# Fitting a nanobody to a nuclear transport factor 2 family protein

How does a binder cover exposed hydrocarbon without stranding the polar groups around it? That was the problem posed by this site on a nuclear transport factor 2 family protein from the TACK group of archaea. Its helices presented leucine, isoleucine and valine alongside serines, charged side chains and exposed backbone.

Here is the target: MNADQKTLTEVTQTLKGMFEAYKRKDLSGVLSYWATDSDIVIIGSGEDEKAVGIGKVVEGLLRDWAQADITAIGVKNFTVSAAGVVAWFAADFTYNYKVQGKEGALPGRLTGVVEKRNGKWLWVQMHFSTPSTVQDKGQSWPKP

And here is the starting nanobody: EVQLVESGGGLVQAGGSLRLSCVASGISASLDIAAWYRQPPGNERDWVATIVDETTMYADSVKGRFTVSRDNAKNTLYLQMNSLEPEDTATYYCWDALNKIWGQGTLVTVSS

Structure prediction before any mutation:
């Protein structure tokens, strides 16, 4: 179900807050938005980017920050759905970054799941992907 | 219920060494995912080092000079600080990621 206005506002705020901490390379700030359950998951766009549990999430964050500065986050077409204390969202999502002073952009799509605990929406799952480089617009399958 | 207590801070001359300790106490106290931060006088708290299981990571400003380690039998996190510089002067804090708690800090002053 589409989220009501209050939930939409609250989930939008947790997304902004978490990614502002991420841009600052603020480990404790980022983790303040995450649940610490053993089954939390982050899936990134790279081949080796699946993190299950806080330990692997920390390793992933520290690797990200060692390799780049994140200069901006772009969000478009943001949608939020909710049921009880669980909400899920999807967006067109772009990381803007610098590596050794050279700017880059990684456009893609972000989905995630948050759970409300003690009045705060905590992240329990996040997935970022990029469109396939072997599927043209309009193609559901890559050519063999 | 989980508490973190740092110790080992003090006054040291530039080029010197100190070893900080952070003891975790309480039921289910653990430092499996833990970090050191520091807050220079009049500044924001900065990340220094993190340990996750056997993996260690360091801020560029301390790499090669500082070593984080852990003794699970004693529930203690350590920070060995070598080749100290005046810019290392700060209150040093231990942080536990799983319980999301901070210690109260230990002051390190490096004089030139």
């Amino acid at each position: 179900m589409n989220a009501d206005q209050k939930t939409l506002t609250e989930v939008t705020q947790t997304l902004k807050g978490m990614f502002e901490a991420y841009k600052r390379k603020d480990l404790s700030g980022v983790l303040s938005y995450w649940a610490t359950d053993s089954d939390i998951v982050i899936i990134g766009s790279g081949e080796d980017e699946k993190a299950v549990g806080i330990g692997k999430v920390v390793e992933g964050l520290l690797r990200d920050w060692a390799q780049a500065d994140i200069t901006a986050i772009g969000v478009k077409n943001f949608t939020v759905s909710a049921a009880g204390v669980v909400a899920w969202f999807a967006a067109d999502f772009t990381y803007n970054y610098k590596v050794q002073g050279k700017e880059g952009a990684l456009p893609g799509r972000l989905t995630g799941v948050v759970e409300k605990r003690n009045g705060k929406w905590l992240w329990v799952q996040m997935h970022f992907s990029t469109p396939s480089t072997v599927q043209d617009k309009g193609q559901s399958w890559p050519k063999p | 219920e989980v508490q973190l207590v740092e110790s080992g801070g003090g006054l040291v001359q530039a080029g010197g060494s100190l070893r900080l300790s952070c003891v975790a106490s309480g039921i289910s106290a653990s430092l499996d995912i833990a970090a050191w931060y520091r807050q220079p006088p009049g500044n924001e708290r900065d990340w220094v080092a993190t340990i996750v299981d056997e993996t260690t990571m360091y801020a560029d400003s301390v790499k090669g000079r500082f070593t984080v380690s852990r003794d699970n039998a004693k529930n203690t996190l350590y920070l060995q600080m070598n080749s100290l510089e005046p810019e290392d002067t700060a209150t040093y804090y231990c942080w536990d990621a799983l319980n999301k708690i901070w210690g109260q800090g230990t002051l390190v002053t490096v004089s030139s």

All the structures and binding effects were computed, not measured. Residues are numbered sequentially along each chain, without an antibody scheme.

At the outset, the nanobody's CDR2 lay against target G55, V58, E59 and L62, while CDR3 and nearby framework residues met the stretch from target L27 to W34. Each mutant was made from the best design so far, which I'll call the incumbent.

## A97->N

Let's begin in CDR3, where A97 only grazed target L31 and T36. The nanobody bearing A97->N was predicted to engage the target less tightly than the incumbent did, so alanine stayed.

The mutant could not be placed reliably on the target, leaving no new contacts to inspect. Perhaps the larger, polar amide lacked room or hydrogen-bonding partners.

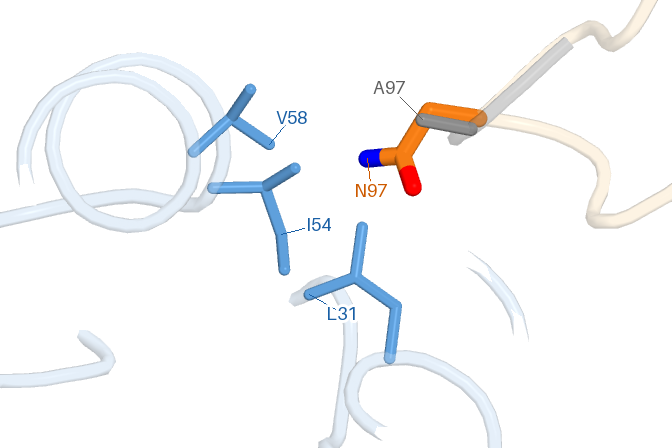
A97->N laid onto the earlier design's pose, with the old side chain in gray, the new one in orange, and target L31, I54 and V58 in blue. The close-ups each come from a single predicted structure, whose polar contacts are dashed; a bond that most other predictions lack is treated as absent in the text.

## A29->S

In CDR1, A29 made no lasting contact with the target, and A29->S gave it a hydroxyl. When this mutant was evaluated, the computed effect was inconsequential, and the incumbent was kept.

Serine found no steady partner either, which suggests that this position lay outside the interface.

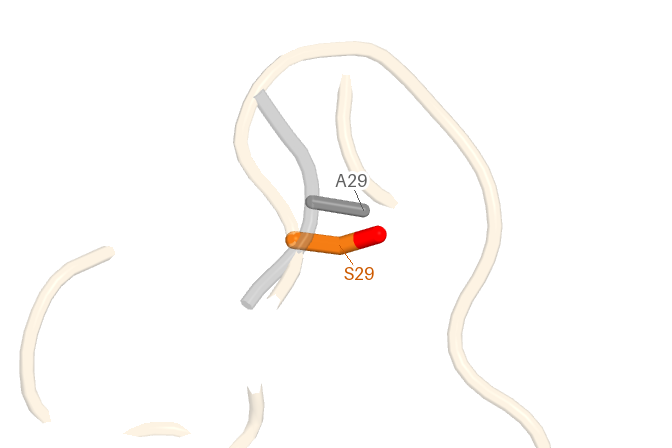
A29->S, with no target residue near enough to be drawn.

## I33->T

Further along CDR1, I33 rested on target I54 and G55. Applying I33->T yielded a binder predicted to be tighter, and it became the incumbent.

Threonine kept both contacts and added target V58. Elsewhere, nanobody K100 settled against target T36, while nanobody L98 came away from target I54. Threonine is branched like isoleucine but shorter, so it may have let the two surfaces seat more comfortably.

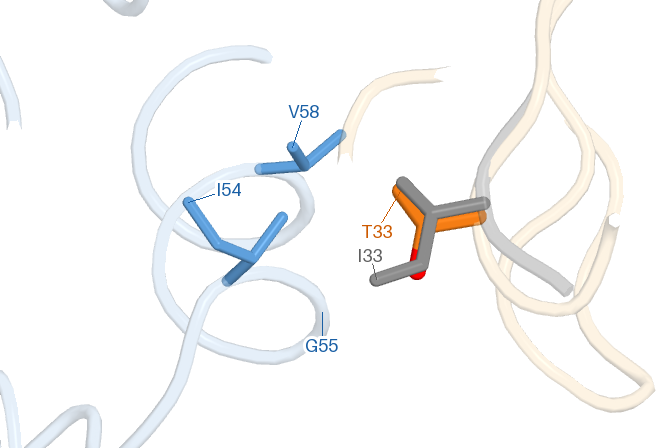
I33->T beside target I54, G55 and V58.

## K100->L

Now consider K100 itself. Besides leaning on target T36, this CDR3 lysine hydrogen-bonded to the backbone of target L31 and W34. With K100->L, the complex was expected to be far less stable, and lysine was retained.

No dependable binding geometry emerged. A lysine's ammonium group can donate hydrogen bonds to backbone carbonyls, and a leucine side chain cannot, so the mutation probably removed a polar anchor.

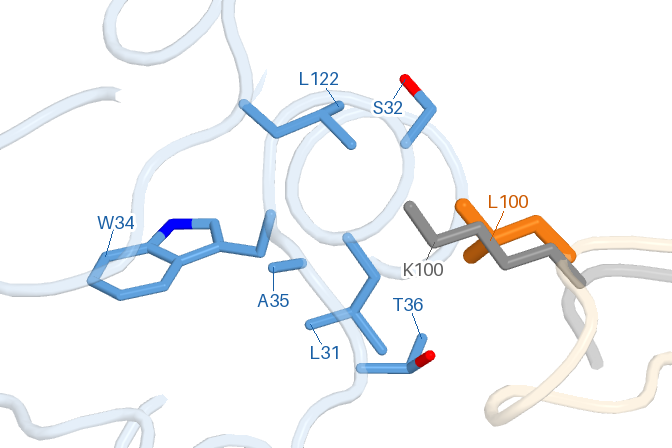
K100->L among target L31, S32, W34, A35, T36 and L122.

## T50->P

Over in CDR2, T50 touched target L62. The nanobody carrying T50->P was predicted to hold the target far more tightly, and it took over as incumbent.

Proline reached both L27 and L62 of the target, and the nanobody's framework gained contacts too. Its Y37 added packing and another hydrogen bond with target S28, and its W47 hydrogen-bonded to the backbone of target K25. The rigid, nonpolar ring plausibly nestled between the leucines and brought those framework groups into register.

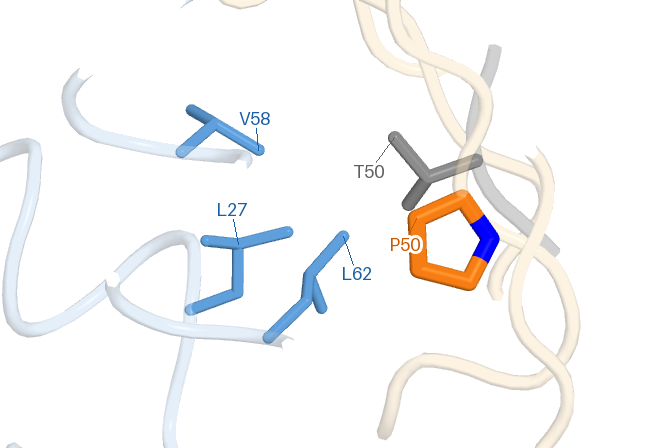
T50->P beside target L27, V58 and L62.

## M57->W

Also in CDR2, M57 lay against target L62 and A66. The computed verdict on M57->W was strongly beneficial, so tryptophan joined T33 and P50 in the incumbent.

The new side chain kept target L62 and exchanged A66 for R63. A broad indole can cover a leucine while lying along an arginine, which may explain its advantage over the slender methionine.

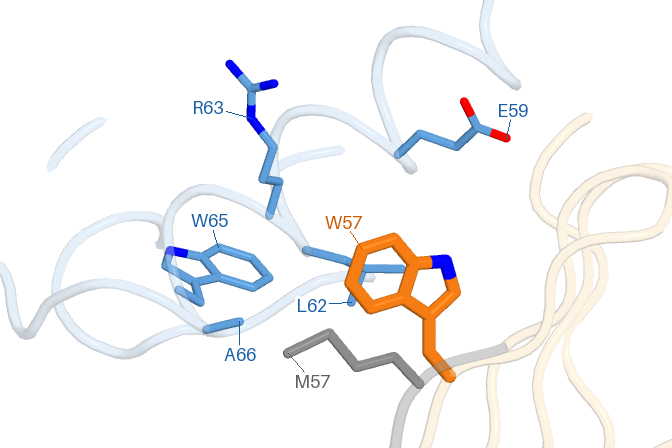
M57->W with target E59, L62, R63, W65 and A66.

## W95->L

The nanobody had another tryptophan in CDR3, W95, spread across target L27, S28 and L31. Introducing W95->L gave a much looser binder in the prediction, and the mutation was dropped.

This mutant had no trustworthy pose. Leucine is hydrophobic too, so the likely shortfall was in size and shape: it could hardly span the same patch.

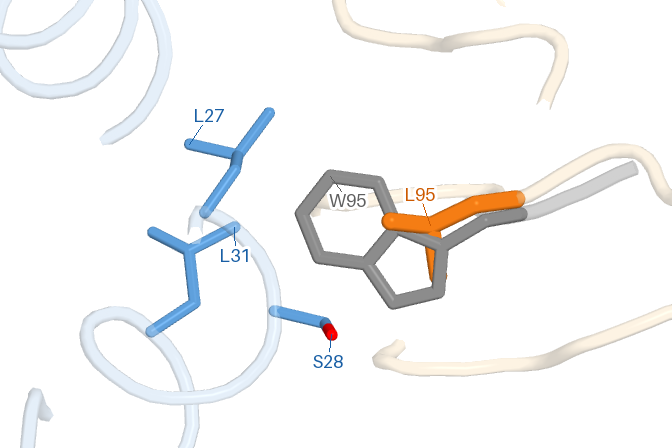
W95->L facing target L27, S28 and L31.

## P50->T

Nanobody P50 bridged target L27 and L62, and P50->T restored the original residue, this time with W57 present. The resulting complex was predicted to be less stable, so proline remained.

Threonine touched only target L62. The extra hydrogen bond from nanobody Y37 to target S28 disappeared, as did the one from nanobody W47 to target K25. That reversal supported the idea that proline helped position the framework.

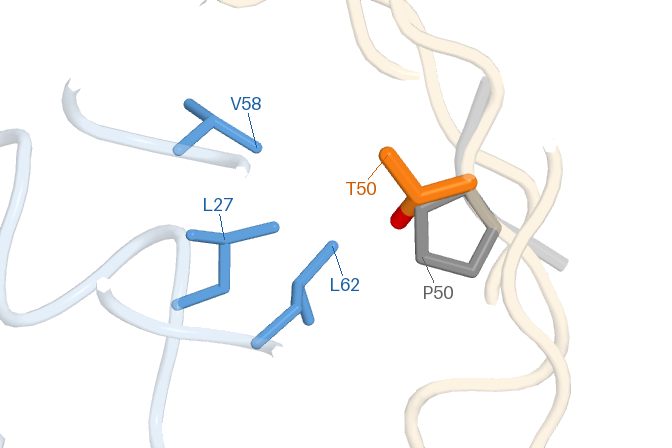
P50->T beside target L27, V58 and L62.

## L98->Y

In the incumbent, CDR3 residue L98 used its backbone to hydrogen-bond to target T36. The nanobody bearing L98->Y was modelled as binding far less tightly, and leucine stayed.

Tyrosine lay against target A66 and Q67 instead. Meanwhile nanobody W57 lost target R63, and nanobody K100 lost its bond to the backbone of target L31. The bulky ring seems to have shifted the whole pose, making new contacts at the expense of established ones.

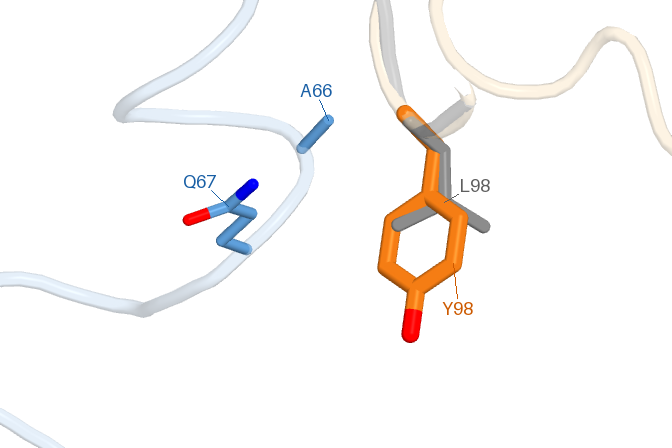
L98->Y near target A66 and Q67, with the old binder laid onto the new pose.

## A97->E

Nanobody A97 now just brushed target T36 and I54. Evaluated computationally, A97->E was strongly detrimental, and the incumbent stood.

As with asparagine, no reliable pose was found. Both results fit a cramped position, with glutamate perhaps paying an additional price for burying a charge near hydrophobic side chains. Notice that a residue can make little contact and still be hard to replace.

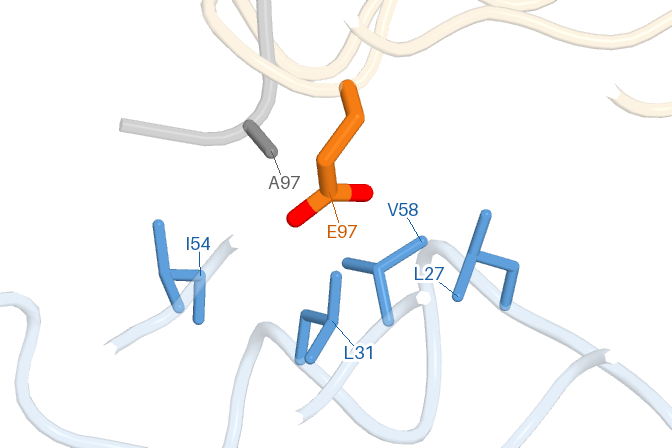
A97->E among target L27, L31, I54 and V58.

## T33->K

Back in CDR1, T33 at this stage sat on target G55 and V58. T33->K produced a binder expected to be much weaker, so threonine was kept.

The mutant's placement was too uncertain to read contacts from. Glycine lets a partner approach a helix closely, and I would infer that compact threonine suited that gap better than isoleucine, and much better than a long, charged lysine.

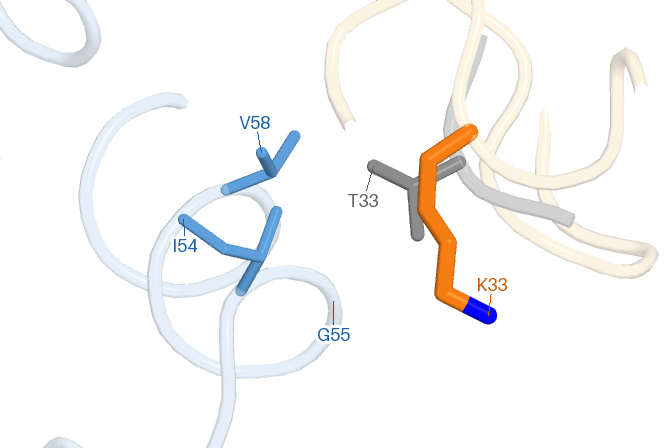
T33->K beside target I54, G55 and V58.

## V52->N

Nearby, V52 of CDR2 contacted target G55, V58 and E59. Once the nanobody acquired V52->N, the complex was predicted to be about as stable as before, and valine stayed.

Asparagine hydrogen-bonded to target E59 and the backbone of G55, packing against both but leaving V58. Nanobody T33 gained target I54, nanobody W57 traded target R63 for E59, and nanobody L98 lost its bond to target T36. Gains and losses apparently cancelled. Remember, too, that new hydrogen bonds must repay the cost of stripping water from their partners.

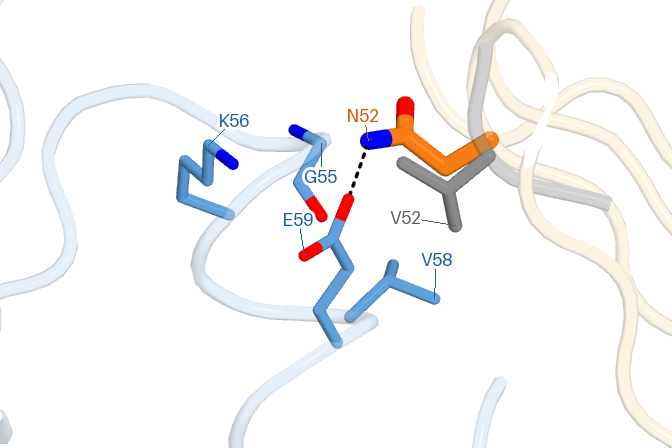
V52->N with target G55, K56, V58 and E59.

## P50->S

P50->S put a small hydroxyl side chain where the nanobody's proline had met target L27 and L62. It yielded a looser predicted binder and was not carried forward.

Serine scarcely reached either leucine, and nanobody W47 lost its hydrogen bond to target K25. A small polar group was presumably a poor match for this oily spot.

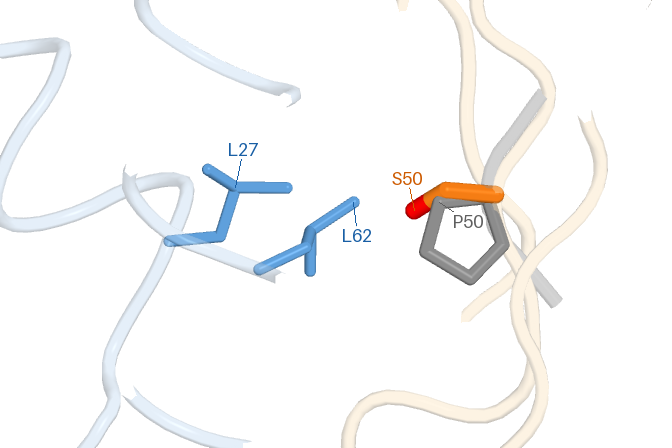
P50->S beside target L27 and L62.

## P50->G

With P50->G, the nanobody side chain between target L27 and L62 was removed altogether. The complex was expected to be far less stable, and the incumbent kept its proline.

Glycine made no persistent contact, and the bond from nanobody W47 to target K25 was again missing. Threonine and serine had at least offered some contact, so the larger loss here may reflect an empty space together with a more flexible backbone.

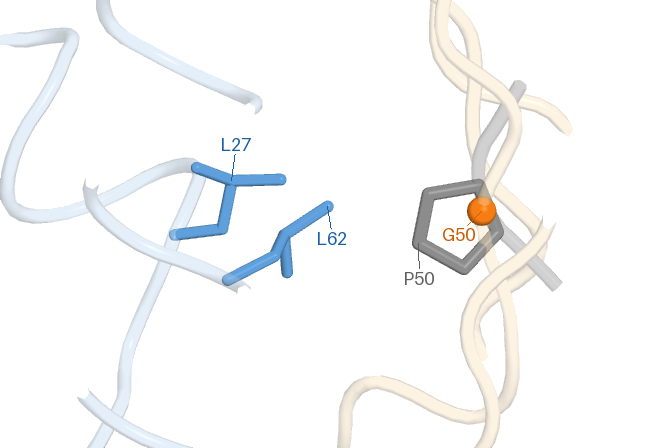
P50->G beside target L27 and L62.

## W57->Q

Nanobody W57 covered target L62 and R63. The mutant bearing W57->Q was predicted to grip the target less tightly than the incumbent, so tryptophan stayed.

Glutamine held on to target L62 alone. Like methionine, it was flexible and missed R63, which pointed to the broad aromatic face as the useful feature.

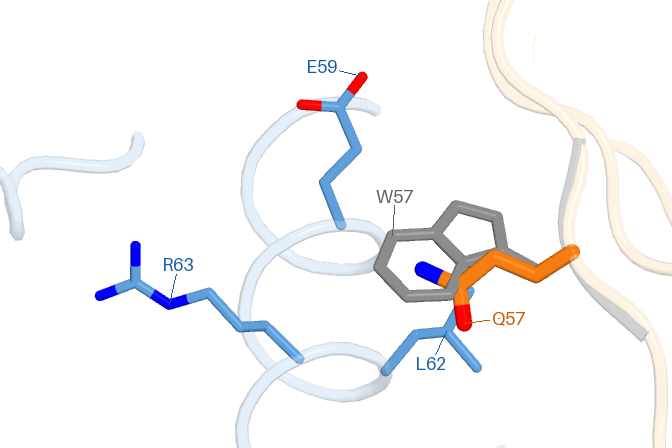
W57->Q with target E59, L62 and R63.

## I33->T, T50->P and M57->W together

The best design overall carried these three mutations. Its interface was modelled with confidence, and its predicted binding was far better than that of the starting nanobody.

Here is its sequence: EVQLVESGGGLVQAGGSLRLSCVASGISASLDTAAWYRQPPGNERDWVAPIVDETTWYADSVKGRFTVSRDNAKNTLYLQMNSLEPEDTATYYCWDALNKIWGQGTLVTVSS

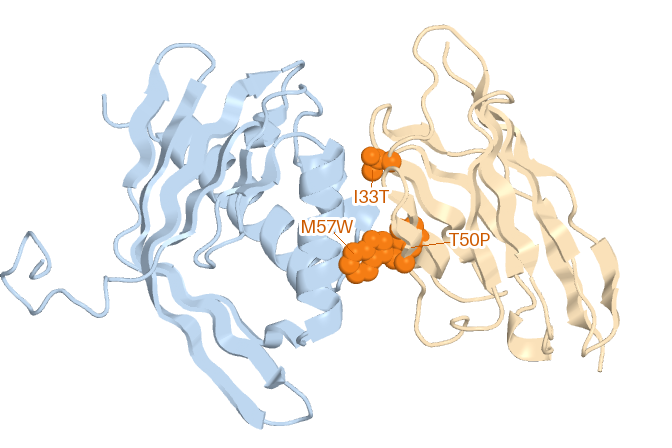
The whole final complex, with the target in pale blue, the nanobody in pale orange, and the side chains from I33->T, T50->P and M57->W as orange spheres.

So what did this target want from a binder? The predictions favored rings over its exposed leucines: nanobody P50 between target L27 and L62, nanobody W57 across target L62 and R63, and nanobody W95 over target L27, S28 and L31. They also favored a lysine at nanobody position 100, able to reach the backbone of target L31 and W34. The framework took part through Y37 and W102 at target S28, and W47 at target K25 and L62, though those nanobody residues were never mutated.

Around that core, the predictions preferred compact nanobody side chains, threonine at 33 and alanine at 97, with leucine over tyrosine at 98. Position 52 accepted valine or asparagine, and position 29 alanine or serine. What they disfavored was giving up the rings, removing the lysine's hydrogen bonds, or pushing extra bulk and charge into the places where the two proteins appeared to fit most closely.